The target was the biotin carboxyl carrier protein of bacterial acetyl-CoA carboxylase: MVVPEDEAAQNASLIKSPMVGTFYRSPTPDAPPFIQVGSIVQPDTIVCILEAMKVMNEIKAGLHGKVTEILAENASPVEFGQPLFRLGPV

The starting binder was a nanobody, numbered sequentially along its chain: EVQLVESGGGLVQAGGSLRLFCAASGFTVSGYYIAWLRQAPGKRREWVALISSDGNTYYADSVKDRFTISRDNAKNTVSLQMNSLKPEDTAIYFCARMTGDEYDLWGQGTQVTVSS

Folding the sequences together gives this model.
């Protein structure tokens, strides 16, 4: 049986939304995503855009890790503190 | 009147270089995301490069390391330096302004033709 130790580590390694807005995975609709599952990020890596009232905000990862899961849907609203990406060990 | 106007297109040999310019009037380019897109004959329009309002730059994989987007705030222009050009780069090149996730202003386009 898997002990939930990994769950606590996964929760501690989340990139969360710093604002209310619309979540975009790419800088334009035509561009590839900033990151995908398997991407390695640094604290200054741009991971998504959050748009509010037509203002586009480029969001940094804020931590180092390997993306294991994308937790928000492109072009969907997100709330303050909502998990956007899960990171695991590099 | 709000406008984008491209210039700098032309005929160039493969391996050569060209610099495109996108001049804006009626708004300040530094307040917006400005993109270059291109459309080759018989193909869908494709995104090429983007400069964000914060000055971050992004490139399609097909042009990465060959093309450089830059902005001149004093001249209110965005430019695209295209090096190591290939026949596949032949297209009409457009600059476009983004508001939100949409392109809400387009230039007329400038033709780039790369001979083999």
């Amino acid at each position: 049986m898997v002990v939930p130790e990994d769950e606590a580590a996964q929760n501690a390694s989340l990139i969360k939304s710093p604002m209310v807005g619309t979540f975009y995975r790419s800088p334009t609709p035509d561009a590839p995503p900033f990151i995908q599952v398997g991407s390695i990020v640094q604290p200054d890596t741009i991971v998504c855009i959050l748009e509010a009232m037509k203002v586009m905000n480029e969001i940094k990862a804020g931590l180092h890790g390997k993306v294991t899961e994308i937790l928000a849907e492109n072009a969907s609203p997100v709330e303050f503190g909502q998990p956007l990406f899960r990171l695991g060990p590099v | 009147e709000v406008q984008l106007v491209e210039s700098g297109g032309g005929l160039v040999q493969a391996g050569g270089s060209l610099r495109l310019f996108c001049a804006a009037s009626g708004f300040t380019v530094s307040g917006y995301y400005i993109a270059w897109l291109r459309q080759a004959p018989g193909k869908r329009r494709e995104w090429v490069a983007l400069i964000s309002s914060d000055g971050n730059t992004y490139y399609a994989d097909s042009v990465k390391d060959r093309f450089t987007i830059s902005r001149d705030n004093a001249k209110n222009t965005v430019s695209l330096q295209m090096n190591s050009l290939k026949p596949e780069d032949t297209a009409i090149y457009f600059c476009a302004r983004m508001t939100g996730d949409e392109y809400d202003l387009w230039g007329q386009g400038t033709q780039v033709t790369v001979s083999s």

The target's site combined strand residues, including Tyr24, Ile49, Met56 and Glu58, with loops bearing Ser26 through Pro32, Phe34 and Lys54. All structures and outcomes here were computed, so every statement about binding is a prediction. Each round modified the best design so far, called the parent.

## Round 1: S52F

The binder's Ser52, in CDR2, hydrogen-bonded to target Glu58. Its replacement by phenylalanine ranked worse. No reliable pose emerged, leaving the cause uncertain, although a phenyl ring cannot supply that bond.

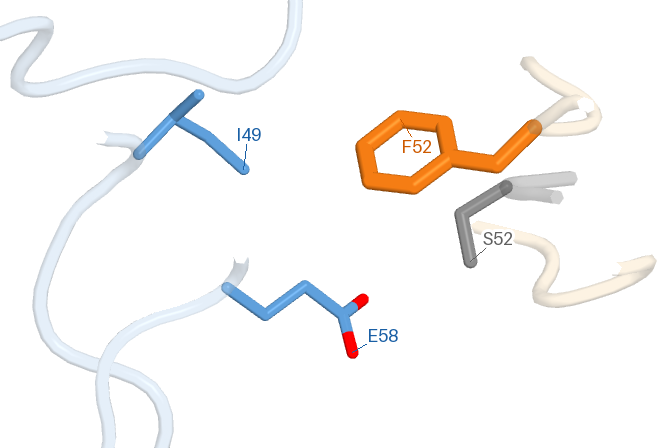
S52F near target Ile49 and Glu58, with the old side chain gray, the new one orange and target residues blue. Only one of the repeated predictions is pictured each time, with dashes for its possible hydrogen bonds; the text counts only contacts that most of the models share.

## Round 2: Y103K

Lysine replaced the binder's Tyr103, a CDR3 residue hydrogen-bonded to target Thr28. Predicted binding was reduced. The variant could not be placed confidently, so no contacts explained the loss.

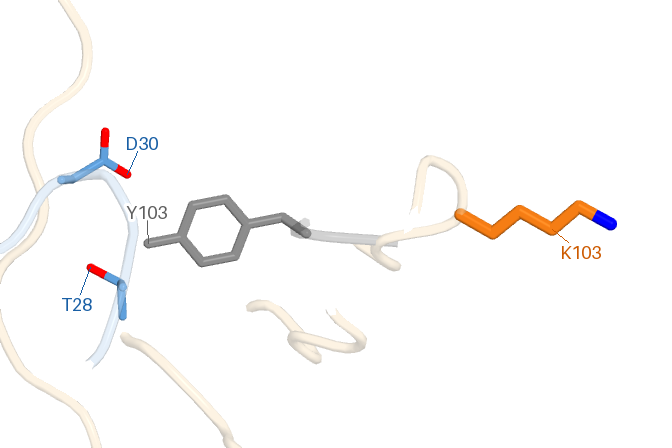
Y103K laid onto the parent's pose, beside target Thr28 and Asp30.

## Round 3: S52K

The binder's Ser52, partner of target Glu58, became lysine. This variant ranked worse. Despite the complementary charge, its pose was uncertain; perhaps the long side chain did not fit.

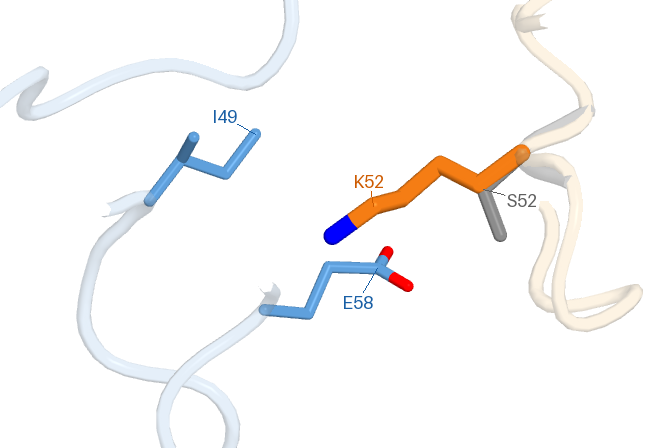
S52K laid onto the parent's pose, near target Ile49 and Glu58.

## Round 4: D101Y

In CDR3, Asp101 lay against target Tyr24. With tyrosine in its place, predicted affinity rose sharply, and the variant became the parent.

Tyr101 packed against target Tyr24, Ser26, Thr28, Pro29 and Met56, hydrogen-bonding to the Ser26 side chain and the backbone of Ser26 and Thr28. The binder's Met98 also reached target Met56. Tyrosine probably suited this spot because its ring covered nonpolar surface while its hydroxyl satisfied the loop's polar groups.

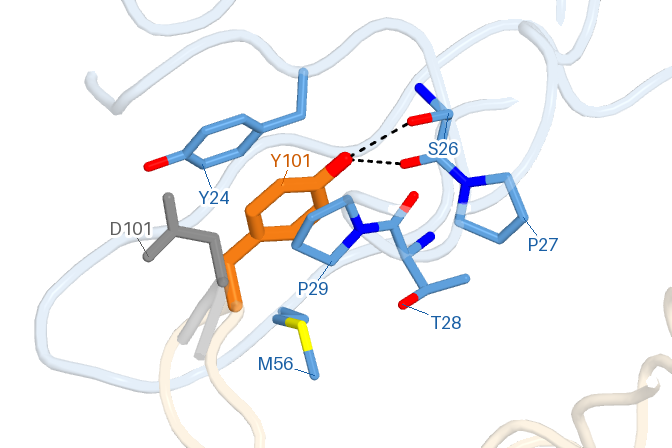
D101Y among target Tyr24, Ser26 through Pro29, and Met56.

## Round 5: Y33W

Tryptophan replaced CDR1 Tyr33, which rested on target Ile49, Met56 and Glu58. The change was predicted to stabilize the complex and was carried forward. Trp33 kept those contacts and added target Pro27, suggesting that the larger ring covered this mostly hydrophobic patch more fully.

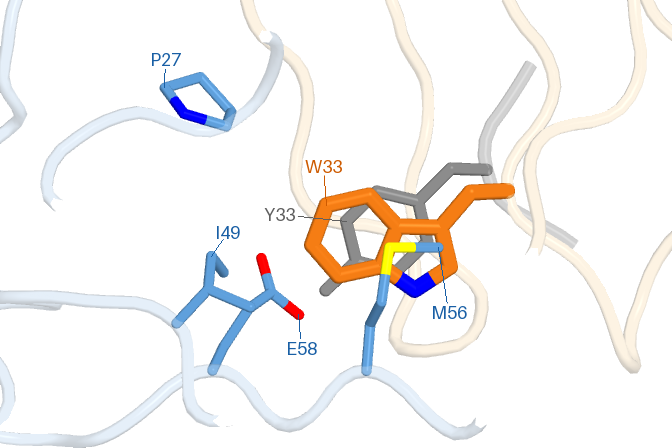
Y33W against target Pro27, Ile49, Met56 and Glu58.

## Round 6: L50F

The binder's Leu50, in CDR2, touched target Pro27 and Thr28. Phenylalanine here ranked far worse. It met the same residues, but the binder's framework Trp47 lost contact with target Thr28, so the rigid ring may have crowded a space that leucine already filled.

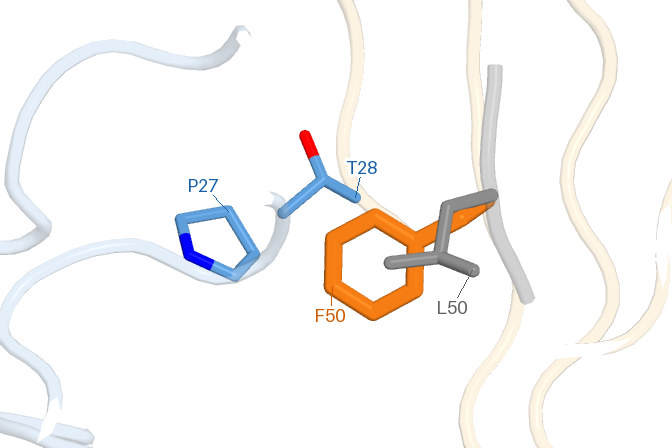
L50F beside target Pro27 and Thr28.

## Round 7: Y101L

Leucine replaced the binder's Tyr101, which packed on and hydrogen-bonded to the target's Ser26–Pro29 loop. Predicted affinity fell. Leu101 touched target Tyr24, Glu51 and Met56 but left the loop, a loss apparently not offset by binder Thr99 meeting target Lys54.

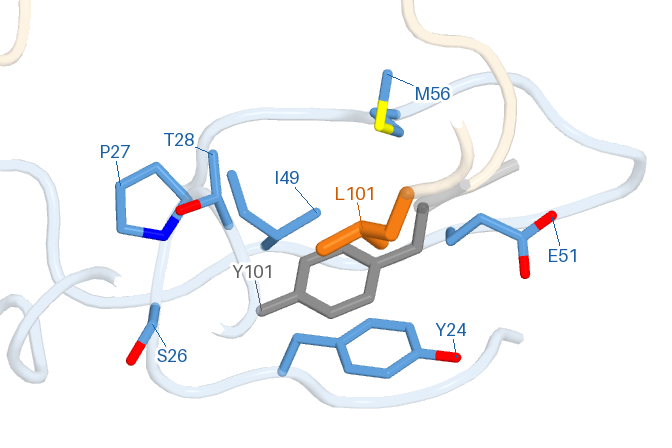
Y101L with target Tyr24, Ser26 through Thr28, Ile49, Glu51 and Met56.

## Round 8: S52L

Leucine was tried at binder Ser52, the hydrogen-bond partner of target Glu58. It was predicted to be deleterious. Leu52 merely packed against Glu58, while binder Trp33 and Asn56 lost their packing on it and Tyr101 lost target Met56. Together, the replacements at this position suggested a need for something small and polar.

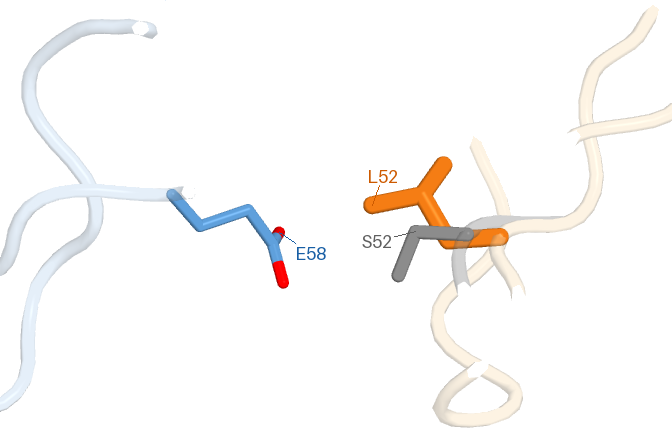
S52L next to target Glu58.

## Round 9: Y101M

The binder's Tyr101, anchored to the target's Ser26–Pro29 loop, became methionine. Predicted binding was reduced. Met101 packed broadly, on target Tyr24, Pro27 through Pro29, Ile49 and Met56, but formed no hydrogen bonds. Hydrophobic contact alone seemed insufficient.

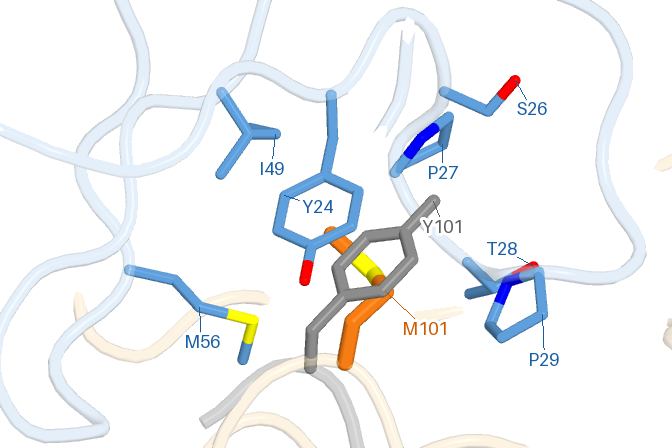
Y101M among target Tyr24, Ser26 through Pro29, Ile49 and Met56.

## Round 10: Y58F

CDR2 Tyr58 packed against target Pro27 and Phe34 and hydrogen-bonded to Glu58. Removing its hydroxyl was predicted to destabilize the complex greatly. The binder's Phe58 kept the packing but lost the bond, and Tyr101 lost its bond to the target's Ser26 side chain. The hydroxyl probably helped satisfy the target's carboxylate.

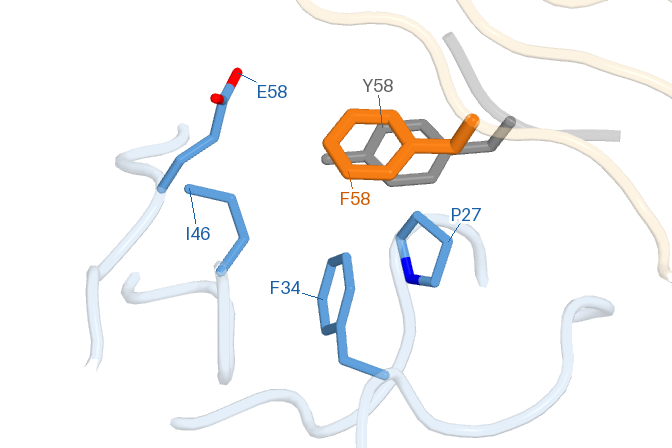
Y58F with target Pro27, Phe34, Ile46 and Glu58.

## Round 11: W33Y/M98K/Y101F

These replacements altered binder Trp33, on the target's Ile49 patch; Met98, on target Thr28 and Met56; and Tyr101, bonded to the target's loop. The combination ranked far worse.

Tyr33 lacked contact with target Pro27 and Ile49, Lys98 lost Thr28, and Phe101 packed widely without hydrogen bonds. Each could have contributed, but their shares could not be separated.

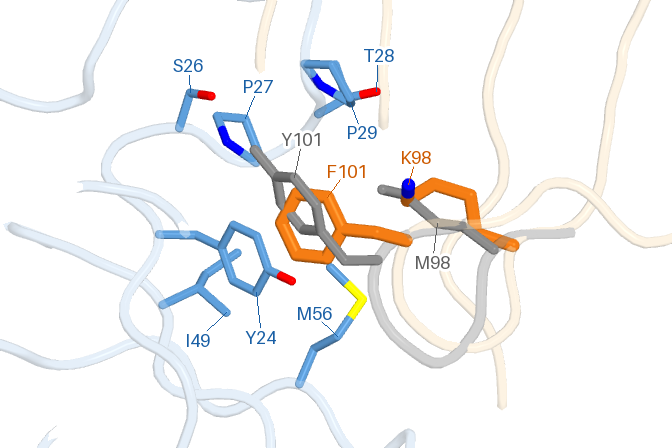
Y101F and M98K with target Tyr24, Ser26 through Pro29, Ile49 and Met56.

## Round 12: Y58I

Isoleucine replaced the binder's Tyr58, which bridged target Pro27, Phe34 and Glu58. Predicted affinity fell steeply. Packing on Pro27 and Phe34 survived, but the Glu58 bond vanished, again implicating the hydroxyl. The binder's Trp33 also lost target Pro27, and Tyr101 its side-chain bond to Ser26.

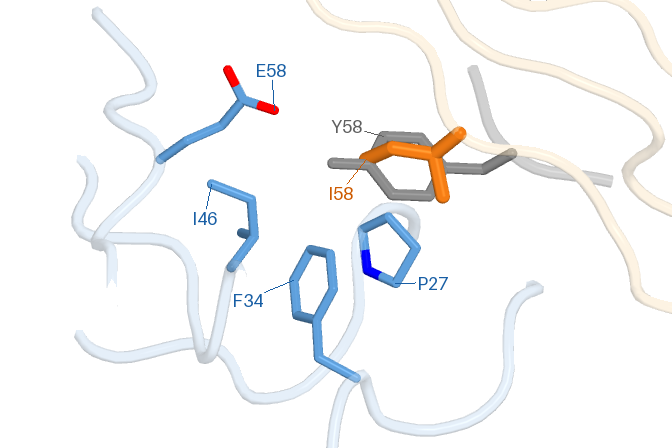
Y58I with target Pro27, Phe34, Ile46 and Glu58.

## Round 13: Y58I/M98L/G100W

In the parent, Tyr58 bonded to target Glu58, Met98 touched target Thr28 and Met56, and Gly100 shared a backbone hydrogen bond with target Lys54. Replacing all three greatly reduced predicted binding.

Ile58 lacked the Glu58 bond, Leu98 traded target Thr28 for Pro29, and Trp100 only packed on Lys54. The binder's Tyr103 gained contacts with target Pro29 and Asp30. Since Y58I alone had ranked far worse, little could be inferred about its companions.

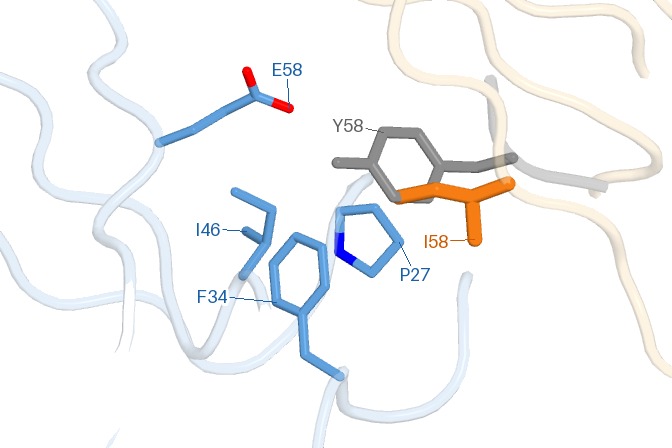
Y58I, from the combined variant, with target Pro27, Phe34, Ile46 and Glu58.

## Round 14: D54L

The binder's Asp54, in CDR2, sat near the like-charged target Glu58. With leucine there, predicted binding was essentially unchanged, and the parent was retained. Leu54 only grazed Glu58, suggesting that the repulsion had cost little.

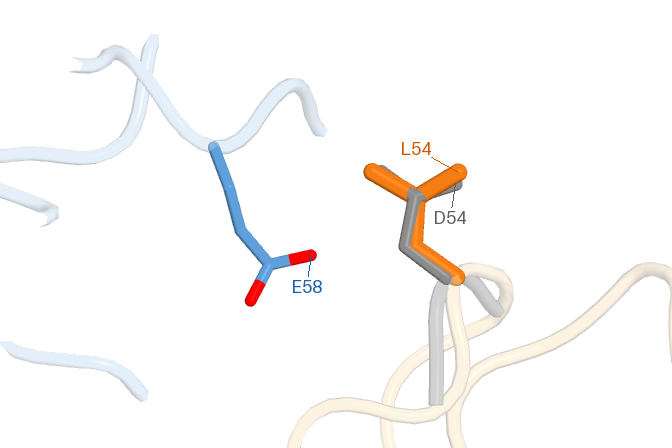
D54L near target Glu58.

## Round 15: W33M/D54Y/N56Y

This round replaced binder Trp33, on the target's Ile49 patch, along with Asp54, near target Glu58, and Asn56, hydrogen-bonded to it. The variant ranked worse.

Met33 lost target Pro27 and Ile49. The binder's Tyr54 bonded to target Asn57, while Tyr56 packed on target Ile46 and Glu58 without a hydrogen bond. The losses plausibly outweighed the gains, though no replacement was isolated.

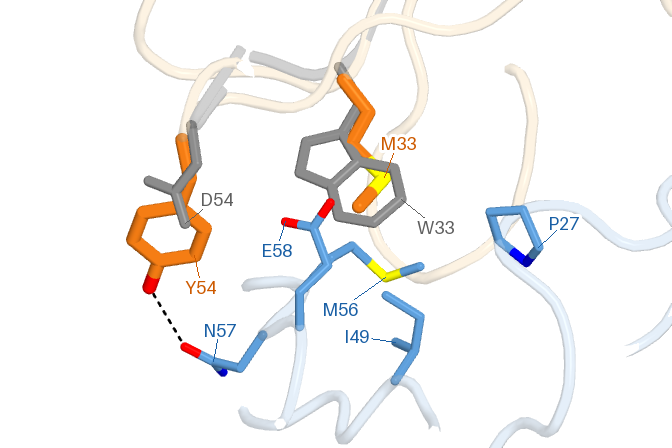
W33M and D54Y with target Pro27, Ile49, Met56, Asn57 and Glu58.

## Round 16: Y58N

Asparagine replaced the binder's Tyr58, the partner of target Pro27, Phe34 and Glu58. It was predicted to destabilize the complex. Asn58 kept only Pro27; although polar, it was probably too short to reach the carboxylate.

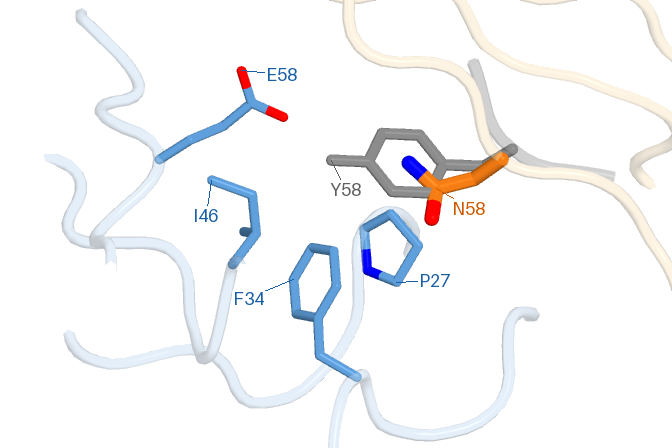
Y58N with target Pro27, Phe34, Ile46 and Glu58.

## Round 17: Y32Q/D54A/M98L

The binder's Tyr32, in CDR1, made no lasting target contact, Asp54 lay near target Glu58, and Met98 touched target Thr28 and Met56. Their joint replacement improved predicted binding and gave a new parent.

Gln32 still had no steady partner, Ala54 scarcely met target Glu58, and Leu98 kept methionine's contacts. Meanwhile, Trp33 lost target Pro27, and Tyr101 its bond to the Ser26 side chain. The contacts did not explain the gain, and no single replacement could be credited.

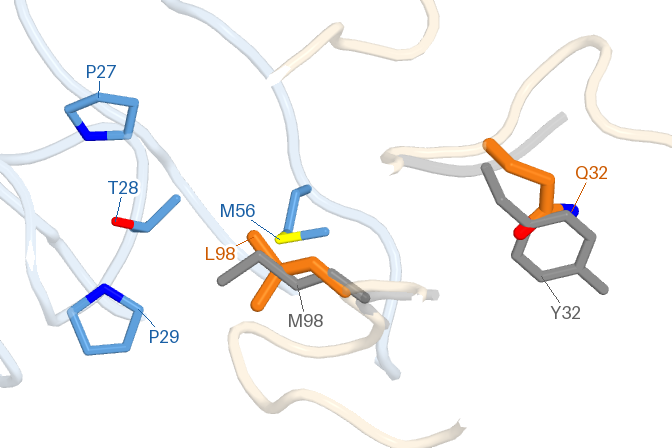
M98L and Y32Q with target Pro27 through Pro29 and Met56.

## Round 18: Y58I

In the new parent, Tyr58 still touched target Pro27 and Phe34 and bonded to Glu58. With isoleucine, predicted affinity fell. The packing persisted and no other contacts changed, pointing again to the missing Glu58 bond.

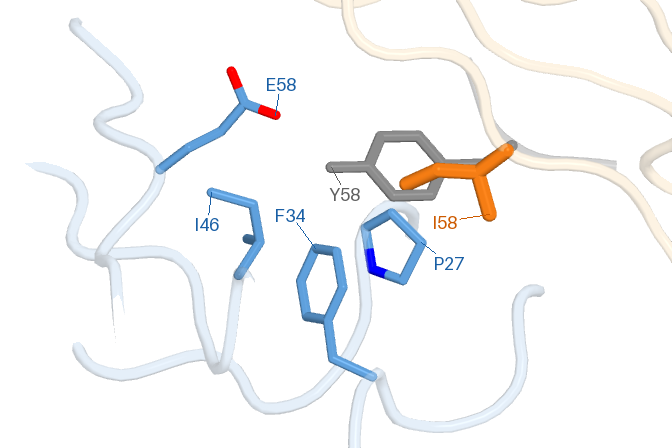
Y58I in the new parent, with target Pro27, Phe34, Ile46 and Glu58.

## Round 19: N56R/L98W/Y101N

The replaced binder residues were Asn56, bonded to target Glu58; Leu98, on target Thr28 and Met56; and Tyr101, bonded to the target's loop backbone. The result ranked far worse.

Arg56 lost the Glu58 bond and approached the like-charged target Lys60. Trp98 bonded to the backbone of target Pro27, but Asn101 had no stable contact. The binder's Trp47 lost target Thr28, and Gly100 its bond to Lys54. Losing Tyr101 probably mattered, though its share was not isolated.

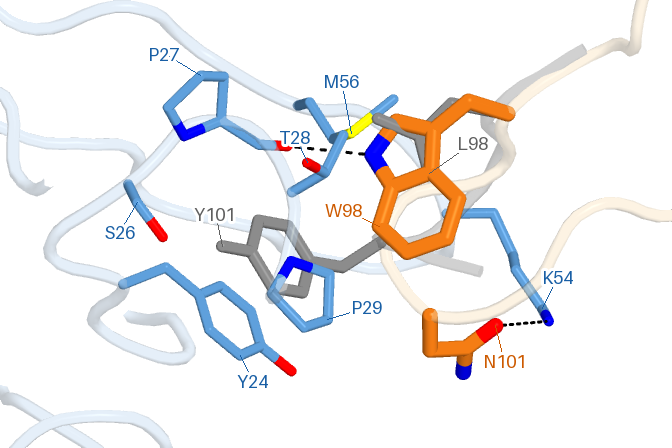
Y101N and L98W with target Tyr24, Ser26 through Pro29, Lys54 and Met56.

## What the target wanted

The best design came from round 17 and carried Y32Q/Y33W/D54A/M98L/D101Y. It ranked far better than the start, with a confidently predicted interface.

Final sequence: EVQLVESGGGLVQAGGSLRLFCAASGFTVSGQWIAWLRQAPGKRREWVALISSAGNTYYADSVKDRFTISRDNAKNTVSLQMNSLKPEDTAIYFCARLTGYEYDLWGQGTQVTVSS

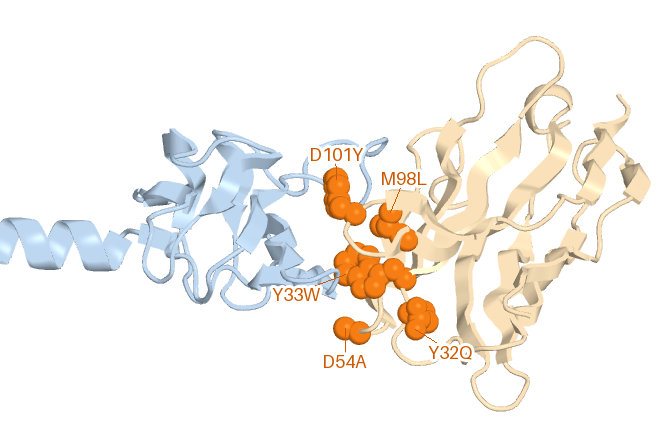
The final complex, with the target pale blue, the binder pale orange and side chains that differ from the start as orange spheres.

The predictions favored tyrosine at binder positions 101 and 58, each pairing ring packing with hydrogen bonding: Tyr101 to the backbone of target Ser26 and Thr28, and Tyr58 to target Glu58. The binder's small, polar Ser52 and Asn56 also bonded to that carboxylate. Tryptophan was preferred at position 33, over target Ile49 and Met56, and leucine at position 50, against target Pro27 and Thr28. The binder's Trp47, Leu98 and Gly100 completed the interface, while position 54 tolerated loss of its charge.

The predictions disfavored bulk at binder position 52, phenylalanine at 50, lysine at 103, and every tested substitute for Tyr58 or Tyr101, even those that preserved much of the packing.